Client: What chemical problem does this site on the DUF3168 domain-containing protein from Bacteroidota pose for a binder?

Consultant: It is made of loops that mix aromatic and aliphatic side chains with acidic ones and backbone polar groups. A binder has to cover the greasy parts without leaving the polar ones buried and unpaired. All the structures and binding effects here come from computation, not measurement.

Client: The target sequence is MKDIISNIQHIIATNSNIKYVDEDWGQLDDYSPNFPVQWPCCLIDITGGQFSNIGMDRSAKPQNRQEGDLAITLRVANLRLTNTSALAPIRQKDHVRSLHPLIEEIHQLIHGTSPVENGGKLMRSAFRRIRRDDGVQEYQIMYTMGVHNV

The starting design, a helical minibinder, is HHHHHLEGLSPEERREFRRNLRGIKIGIFLMQALKQEKQEEGKDTAEAEVLLQLFASLYEKLETGESSNDAVAKELKEVSRAAAELIRRHRNQ

Does changing leucine 34 to glycine and tyrosine 59 to asparagine make the binder less effective?

Consultant: Yes, it is predicted to be far less effective, with no reliable bound pose. Leu34, on the binder's second helix, rests against target Leu81, and Tyr59, on the third, against target Tyr31. Both mutations remove nonpolar surface, and glycine can also loosen a helix, but their effects cannot be separated.

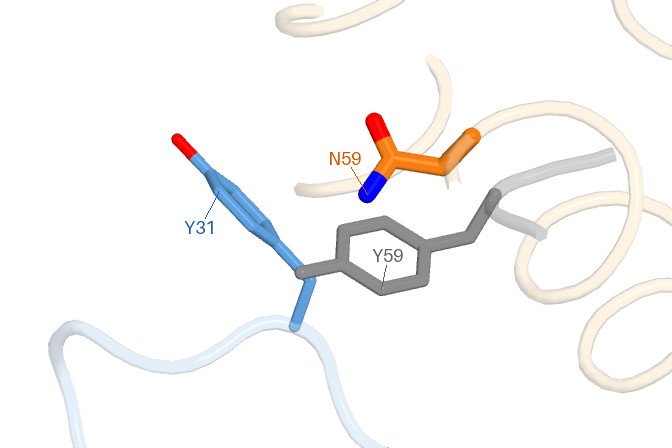
Tyrosine 59 to asparagine near target Tyr31, overlaid on the earlier pose, with the old side chain gray, the new one orange and the target blue. In every panel, a dashed line is a polar contact in that particular model; the discussion ignores those that don't recur across predictions.

Client: Is glutamate 40 to alanine bad news for binding?

Consultant: Yes, very bad news in the prediction, which finds no convincing pose. Glu40, on the second helix, only grazes target Lys19, so the contacts hardly explain so large a loss. Its negative charge may matter near that lysine.

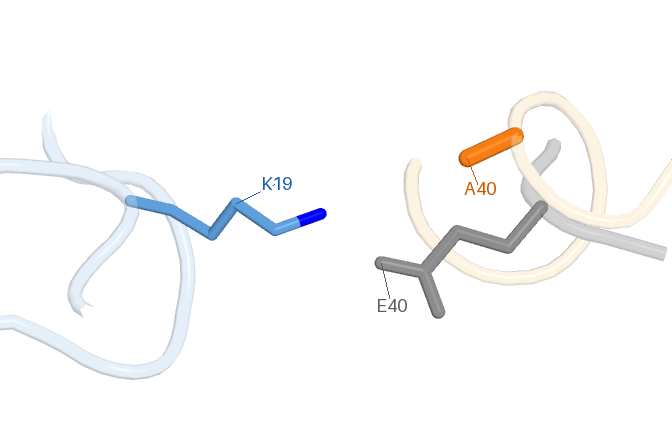
Glutamate 40 to alanine, with target Lys19.

Client: Does glutamine 36 to serine improve the fit at the interface?

Consultant: No, modelled binding worsens sharply and the pose becomes uncertain. Gln36, also on the second helix, lies against target Gln38 and hydrogen bonds to the backbone of target Trp39. Serine is polar but probably too short to reach.

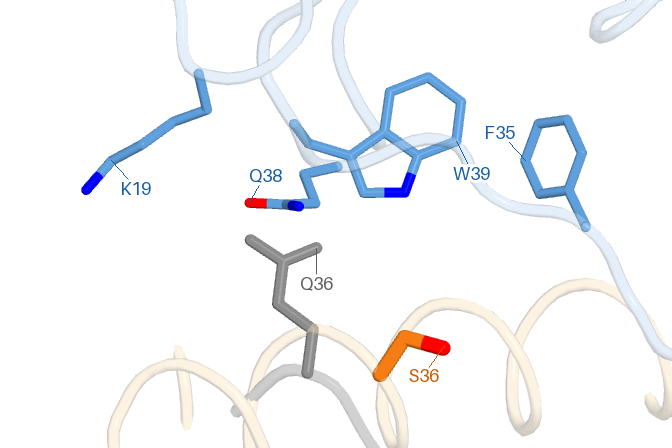
Glutamine 36 to serine, with target Phe35, Gln38 and Trp39.

Client: If the glutamine 36 to methionine mutant were built, would it beat the working design?

Consultant: Probably not; it is predicted to fall short, again without a dependable pose. Methionine has the length but no amide to pair with the target's Trp39 backbone. Together with serine, this suggests the position needs both reach and hydrogen bonding.

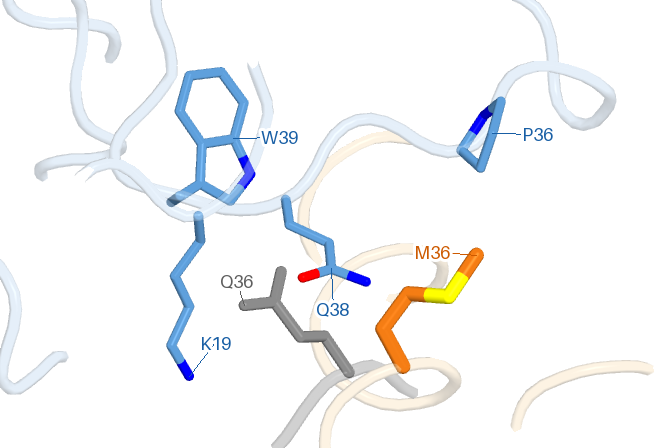
Glutamine 36 to methionine, with target Gln38 and Trp39.

Client: Would swapping in the glutamine 32 to arginine mutant improve our hit?

Consultant: Yes, it is a predicted improvement and becomes the working design. Gln32, on the second helix, hydrogen bonds to the backbone of target Phe35. Arginine instead bonds to the backbone of target Asp30 and Ser32 and lies against target Tyr31 and Phe35. Its long stem and multiple donors plausibly suit a loop offering both rings and carbonyls. Binder Phe29 and Ala33 also pick up target Leu79, although binder Lys25 loses its salt bridge to target Asp134.

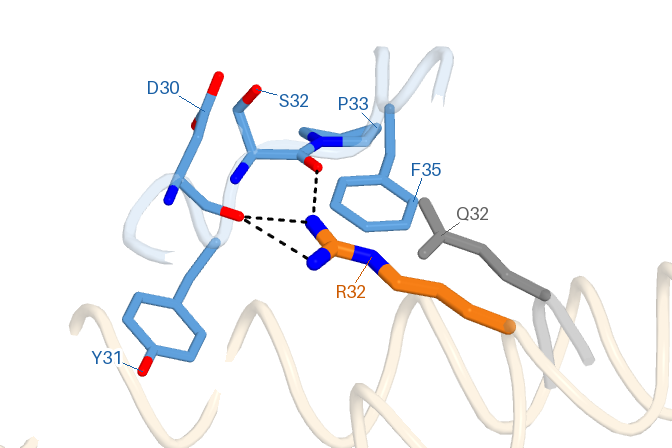
Glutamine 32 to arginine, with target Asp30, Tyr31, Ser32 and Phe35.

Client: Does binding rise after phenylalanine 29 to tyrosine together with alanine 33 to phenylalanine?

Consultant: No, predicted binding falls steeply. Phe29, on the second helix, sits among target Tyr31, Phe35, Trp39, Leu79, Asp134 and Val136. Tyrosine keeps these and adds a hydrogen bond to the backbone of target Leu28. One turn along, Phe33 trades target Leu81 for Ile90, the pose shifts, and binder Leu34 and Glu37 lose Leu81 too. Crowding at position 33 is a reasonable guess, but neither mutation is tested alone.

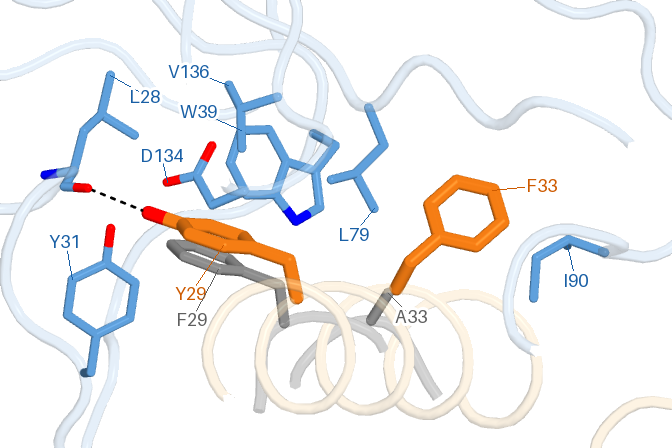
Phenylalanine 29 to tyrosine and alanine 33 to phenylalanine, with target Leu28, Tyr31, Trp39, Leu79 and Ile90.

Client: Does lysine 25 to valine leave the binder less effective?

Consultant: Yes, much less effective by the prediction, and no clear pose emerges. In the working design, Lys25 on the second helix lies along target Tyr31 and Asp134 and forms a salt bridge with target Asp133. Valine lacks both the reach and the charge that seem to suit this acidic loop.

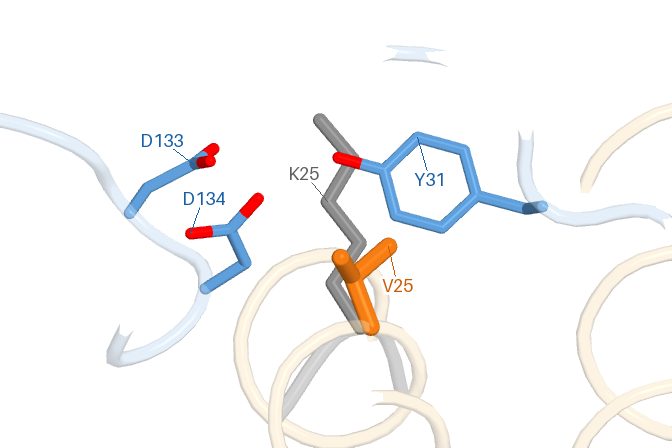
Lysine 25 to valine, overlaid on the earlier pose, with target Tyr31, Asp133 and Asp134.

Client: Are phenylalanine 29 to leucine and glutamate 37 to aspartate bad news together?

Consultant: Yes, the computed binding is weaker. Leu29 keeps target Tyr31 and Asp134 but loses Phe35, Trp39, Leu79 and Val136, as though it underfills the space the ring occupies. On the same helix, the shorter Asp37 only brushes target Leu81, where glutamate rests against it. The salt bridge from binder Glu40 to target Lys19 also goes. Either mutation could contribute.

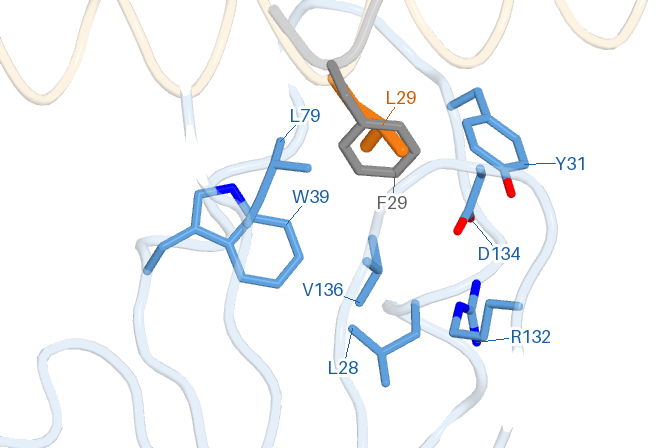
Phenylalanine 29 to leucine, with target Tyr31, Trp39, Leu79, Asp134 and Val136.

Client: Do alanine 33 to isoleucine and serine 80 to leucine improve complementarity?

Consultant: No, binding is expected to worsen greatly, with no trustworthy pose. Ala33 fits against target Leu79 and Leu81, where a branched side chain may lack room. Ser80, on the fourth helix, scarcely meets target Leu87. Both mutants that enlarge position 33 fare badly, but each carries another mutation, so the case is only suggestive.

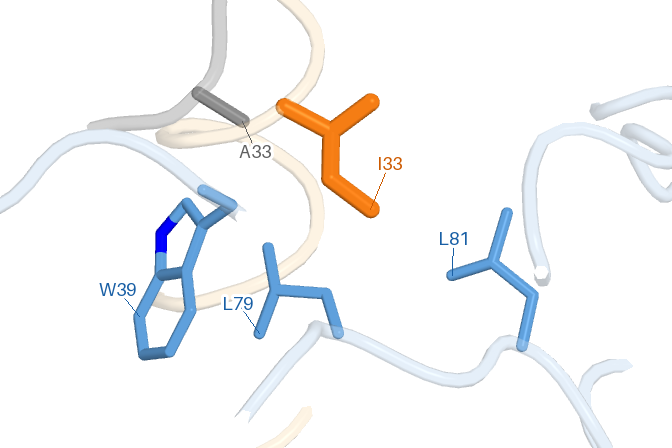
Alanine 33 to isoleucine, with target Trp39, Leu79 and Leu81.

Client: Would a lysine 25 to phenylalanine mutant outdo the working design?

Consultant: Probably not; the prediction puts it far behind and cannot place it with confidence. A ring might cover target Tyr31, but it cannot replace lysine's salt bridge to target Asp133. As with valine, a purely nonpolar group seems ill suited beside the aspartates.

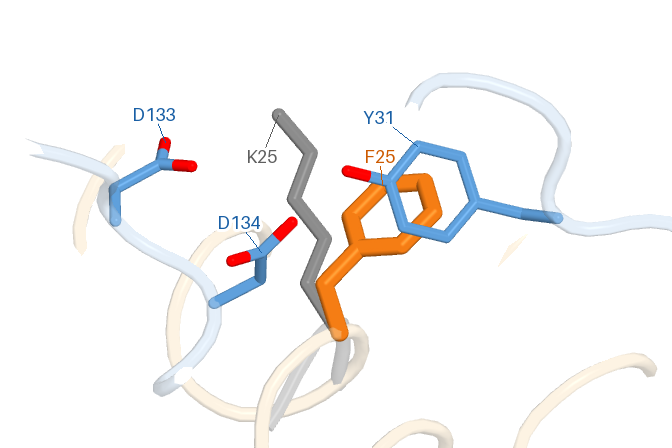
Lysine 25 to phenylalanine, overlaid on the earlier pose, with target Tyr31, Asp133 and Asp134.

Client: Would moving to glycine 23 to aspartate plus phenylalanine 29 to histidine improve our hit?

Consultant: Yes, predicted binding improves, and both mutations join the working design. His29 keeps the neighbors of the phenylalanine and adds a hydrogen bond to target Asp134, so a polar ring appears to suit this partly acidic pocket. Binder Arg91 also gains contact with target Leu81. Position 23 makes no lasting target contact either way, but replacing glycine could steady the second helix, so histidine cannot take sole credit.

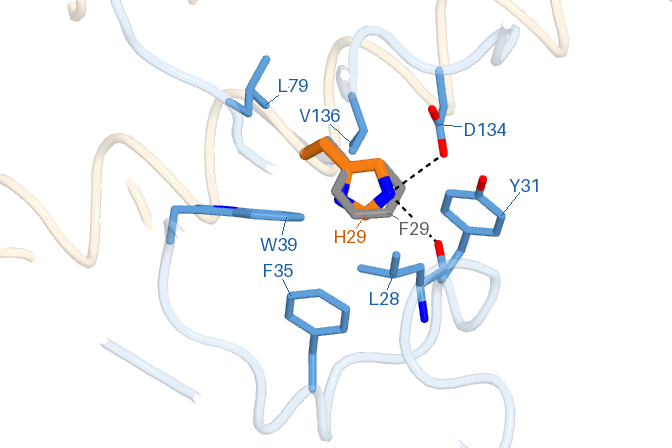
Phenylalanine 29 to histidine, with target Tyr31, Phe35, Trp39, Leu79, Asp134 and Val136.

Client: Does binding rise with glutamate 37 to aspartate and glutamate 40 to leucine?

Consultant: No, it drops a long way in the model. The glutamates lightly touch target Leu81 and Lys19, respectively. Asp37 finds a salt bridge with target Lys93, while Leu40 has no steady partner. The pose shifts, parting binder Arg32 from target Tyr31, binder Leu34 from target Leu81, and binder Gln36 from its packing against target Trp39. Losing the acid at position 40 echoes the alanine mutant, though Asp37 may share the blame.

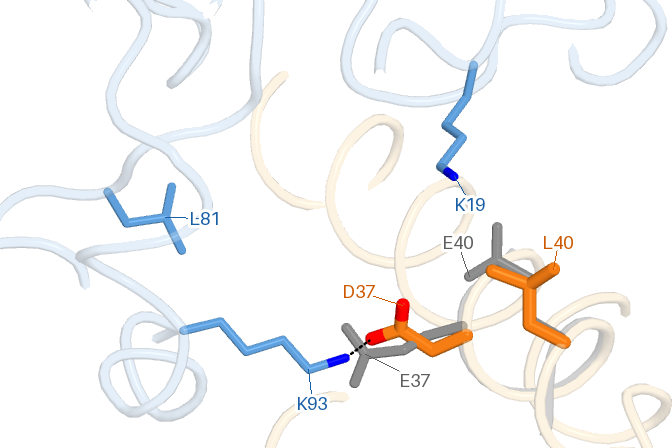
Glutamate 37 to aspartate and glutamate 40 to leucine, with target Lys19, Leu81 and Lys93.

Client: Do histidine 29 to arginine and leucine 30 to glutamine make the binder less effective?

Consultant: Yes, far less effective as modelled, despite new polar contacts. Arg29 forms a salt bridge with target Asp134 and hydrogen bonds to target Tyr31 and the Leu28 backbone. However, it loses target Phe35 and Trp39 and approaches the like charge of target Arg132, while binder Lys25 loses both aspartates. Next door, Leu30 only skims target Leu79 and Leu81, whereas Gln30 rests on Leu81 and hydrogen bonds to target Thr82 and the Arg80 backbone. The new bonds apparently do not repay the losses.

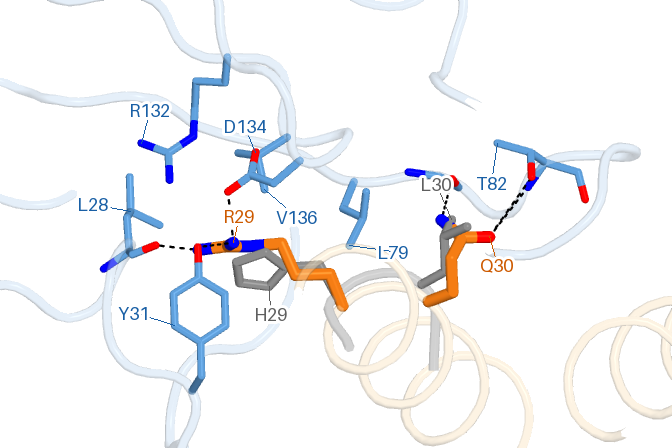
Histidine 29 to arginine and leucine 30 to glutamine, with target Tyr31, Arg80, Thr82, Arg132 and Asp134.

Client: Is leucine 30 to glutamine with arginine 91 to leucine bad news?

Consultant: No, the prediction is good news, and the working design takes both. Gln30 again settles against target Leu81. On the fourth helix, Arg91 touches that leucine and bonds to its backbone; Leu91 gives up the bond but lies against target Leu81, Thr82 and Asn83. Binder Ile87 now reaches Leu81 too. Fuller burial of that leucine may explain the gain, though neither mutation is isolated. Since Gln30 is tolerated here, Arg29 looks the likelier problem in the previous mutant.

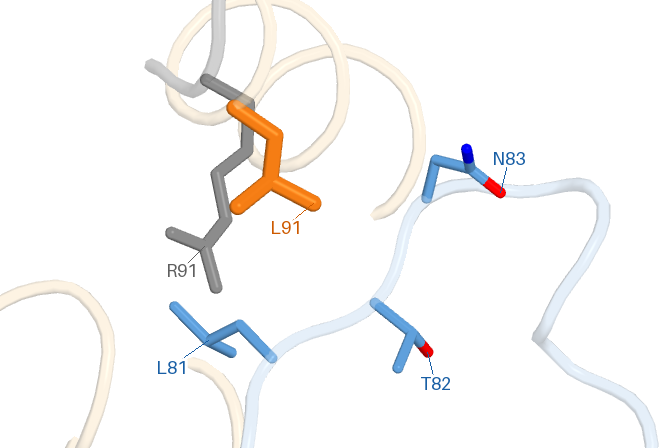
Arginine 91 to leucine, with target Leu81, Thr82 and Asn83.

Client: Do lysine 25 to glutamate and leucine 34 to phenylalanine improve the fit?

Consultant: No, predicted binding is much worse, and the pose is unresolved. Lys25 lies against target Tyr31 and Asp134, so glutamate would bring negative charge to an acidic loop. Phenylalanine may be too bulky where Leu34 meets target Leu81. Either could be responsible.

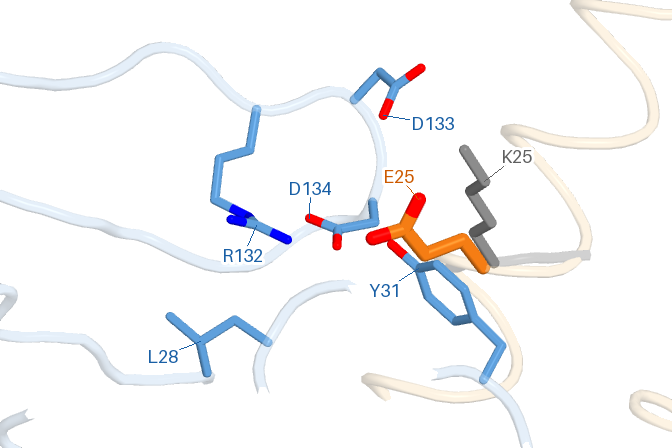
Lysine 25 to glutamate, overlaid on the earlier pose, with target Tyr31, Asp133 and Asp134.

Client: If the glutamate 40 to aspartate mutant were built, would it beat the working design?

Consultant: Probably not; they are predicted to be about even, so glutamate stays. Both acids form a salt bridge with target Lys19. Set beside alanine and leucine, this suggests charge matters more here than length.

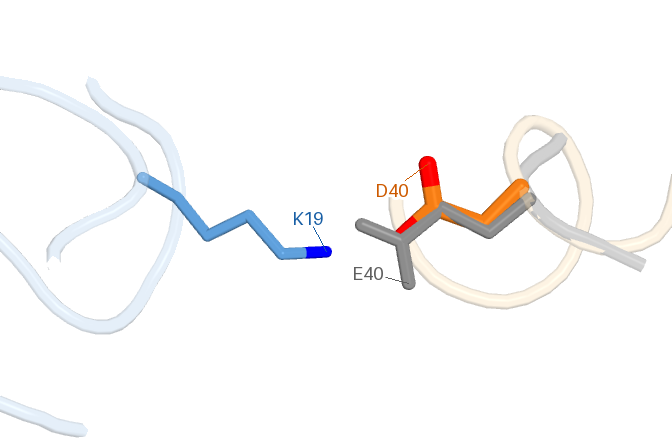
Glutamate 40 to aspartate, with target Lys19.

Client: Which design comes out best overall?

Consultant: The one carrying glycine 23 to aspartate, phenylalanine 29 to histidine, leucine 30 to glutamine, glutamine 32 to arginine and arginine 91 to leucine. It is predicted to bind far better than the start, with a confidently modelled interface.

Its sequence is HHHHHLEGLSPEERREFRRNLRDIKIGIHQMRALKQEKQEEGKDTAEAEVLLQLFASLYEKLETGESSNDAVAKELKEVSRAAAELIRRHLNQ

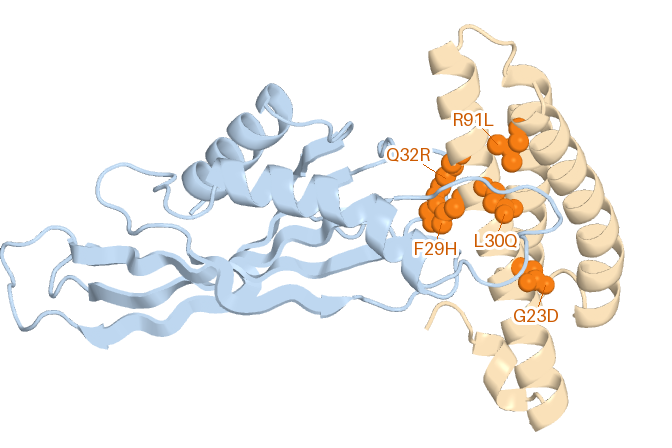
The whole final complex, with the target pale blue, the binder pale orange and the side chains that differ from the start as orange spheres.

Client: So what does this target want from a binder?

Consultant: The predictions favor an interface carried mainly by the second helix. The clearest preferences are lysine at 25 beside the target's aspartates, arginine at 32 along its Tyr31 loop, glutamine at 36 for its Trp39 backbone, and an acid at 40 facing its Lys19. Paired mutations more tentatively favor a compact polar ring at 29 that can bond to target Asp134, a small residue at 33, and close cover of target Leu81 by binder Gln30, Leu34, Glu37, Ile87 and Leu91, with binder Tyr59 left against target Tyr31.

They argue against nonpolar or acidic residues at 25, losing the amide at 36 or the charge at 40, and probably against bulk at 33 or giving up the ring at 29. Extra hydrogen bonds and salt bridges seem to offer little when they come at the cost of the existing packing.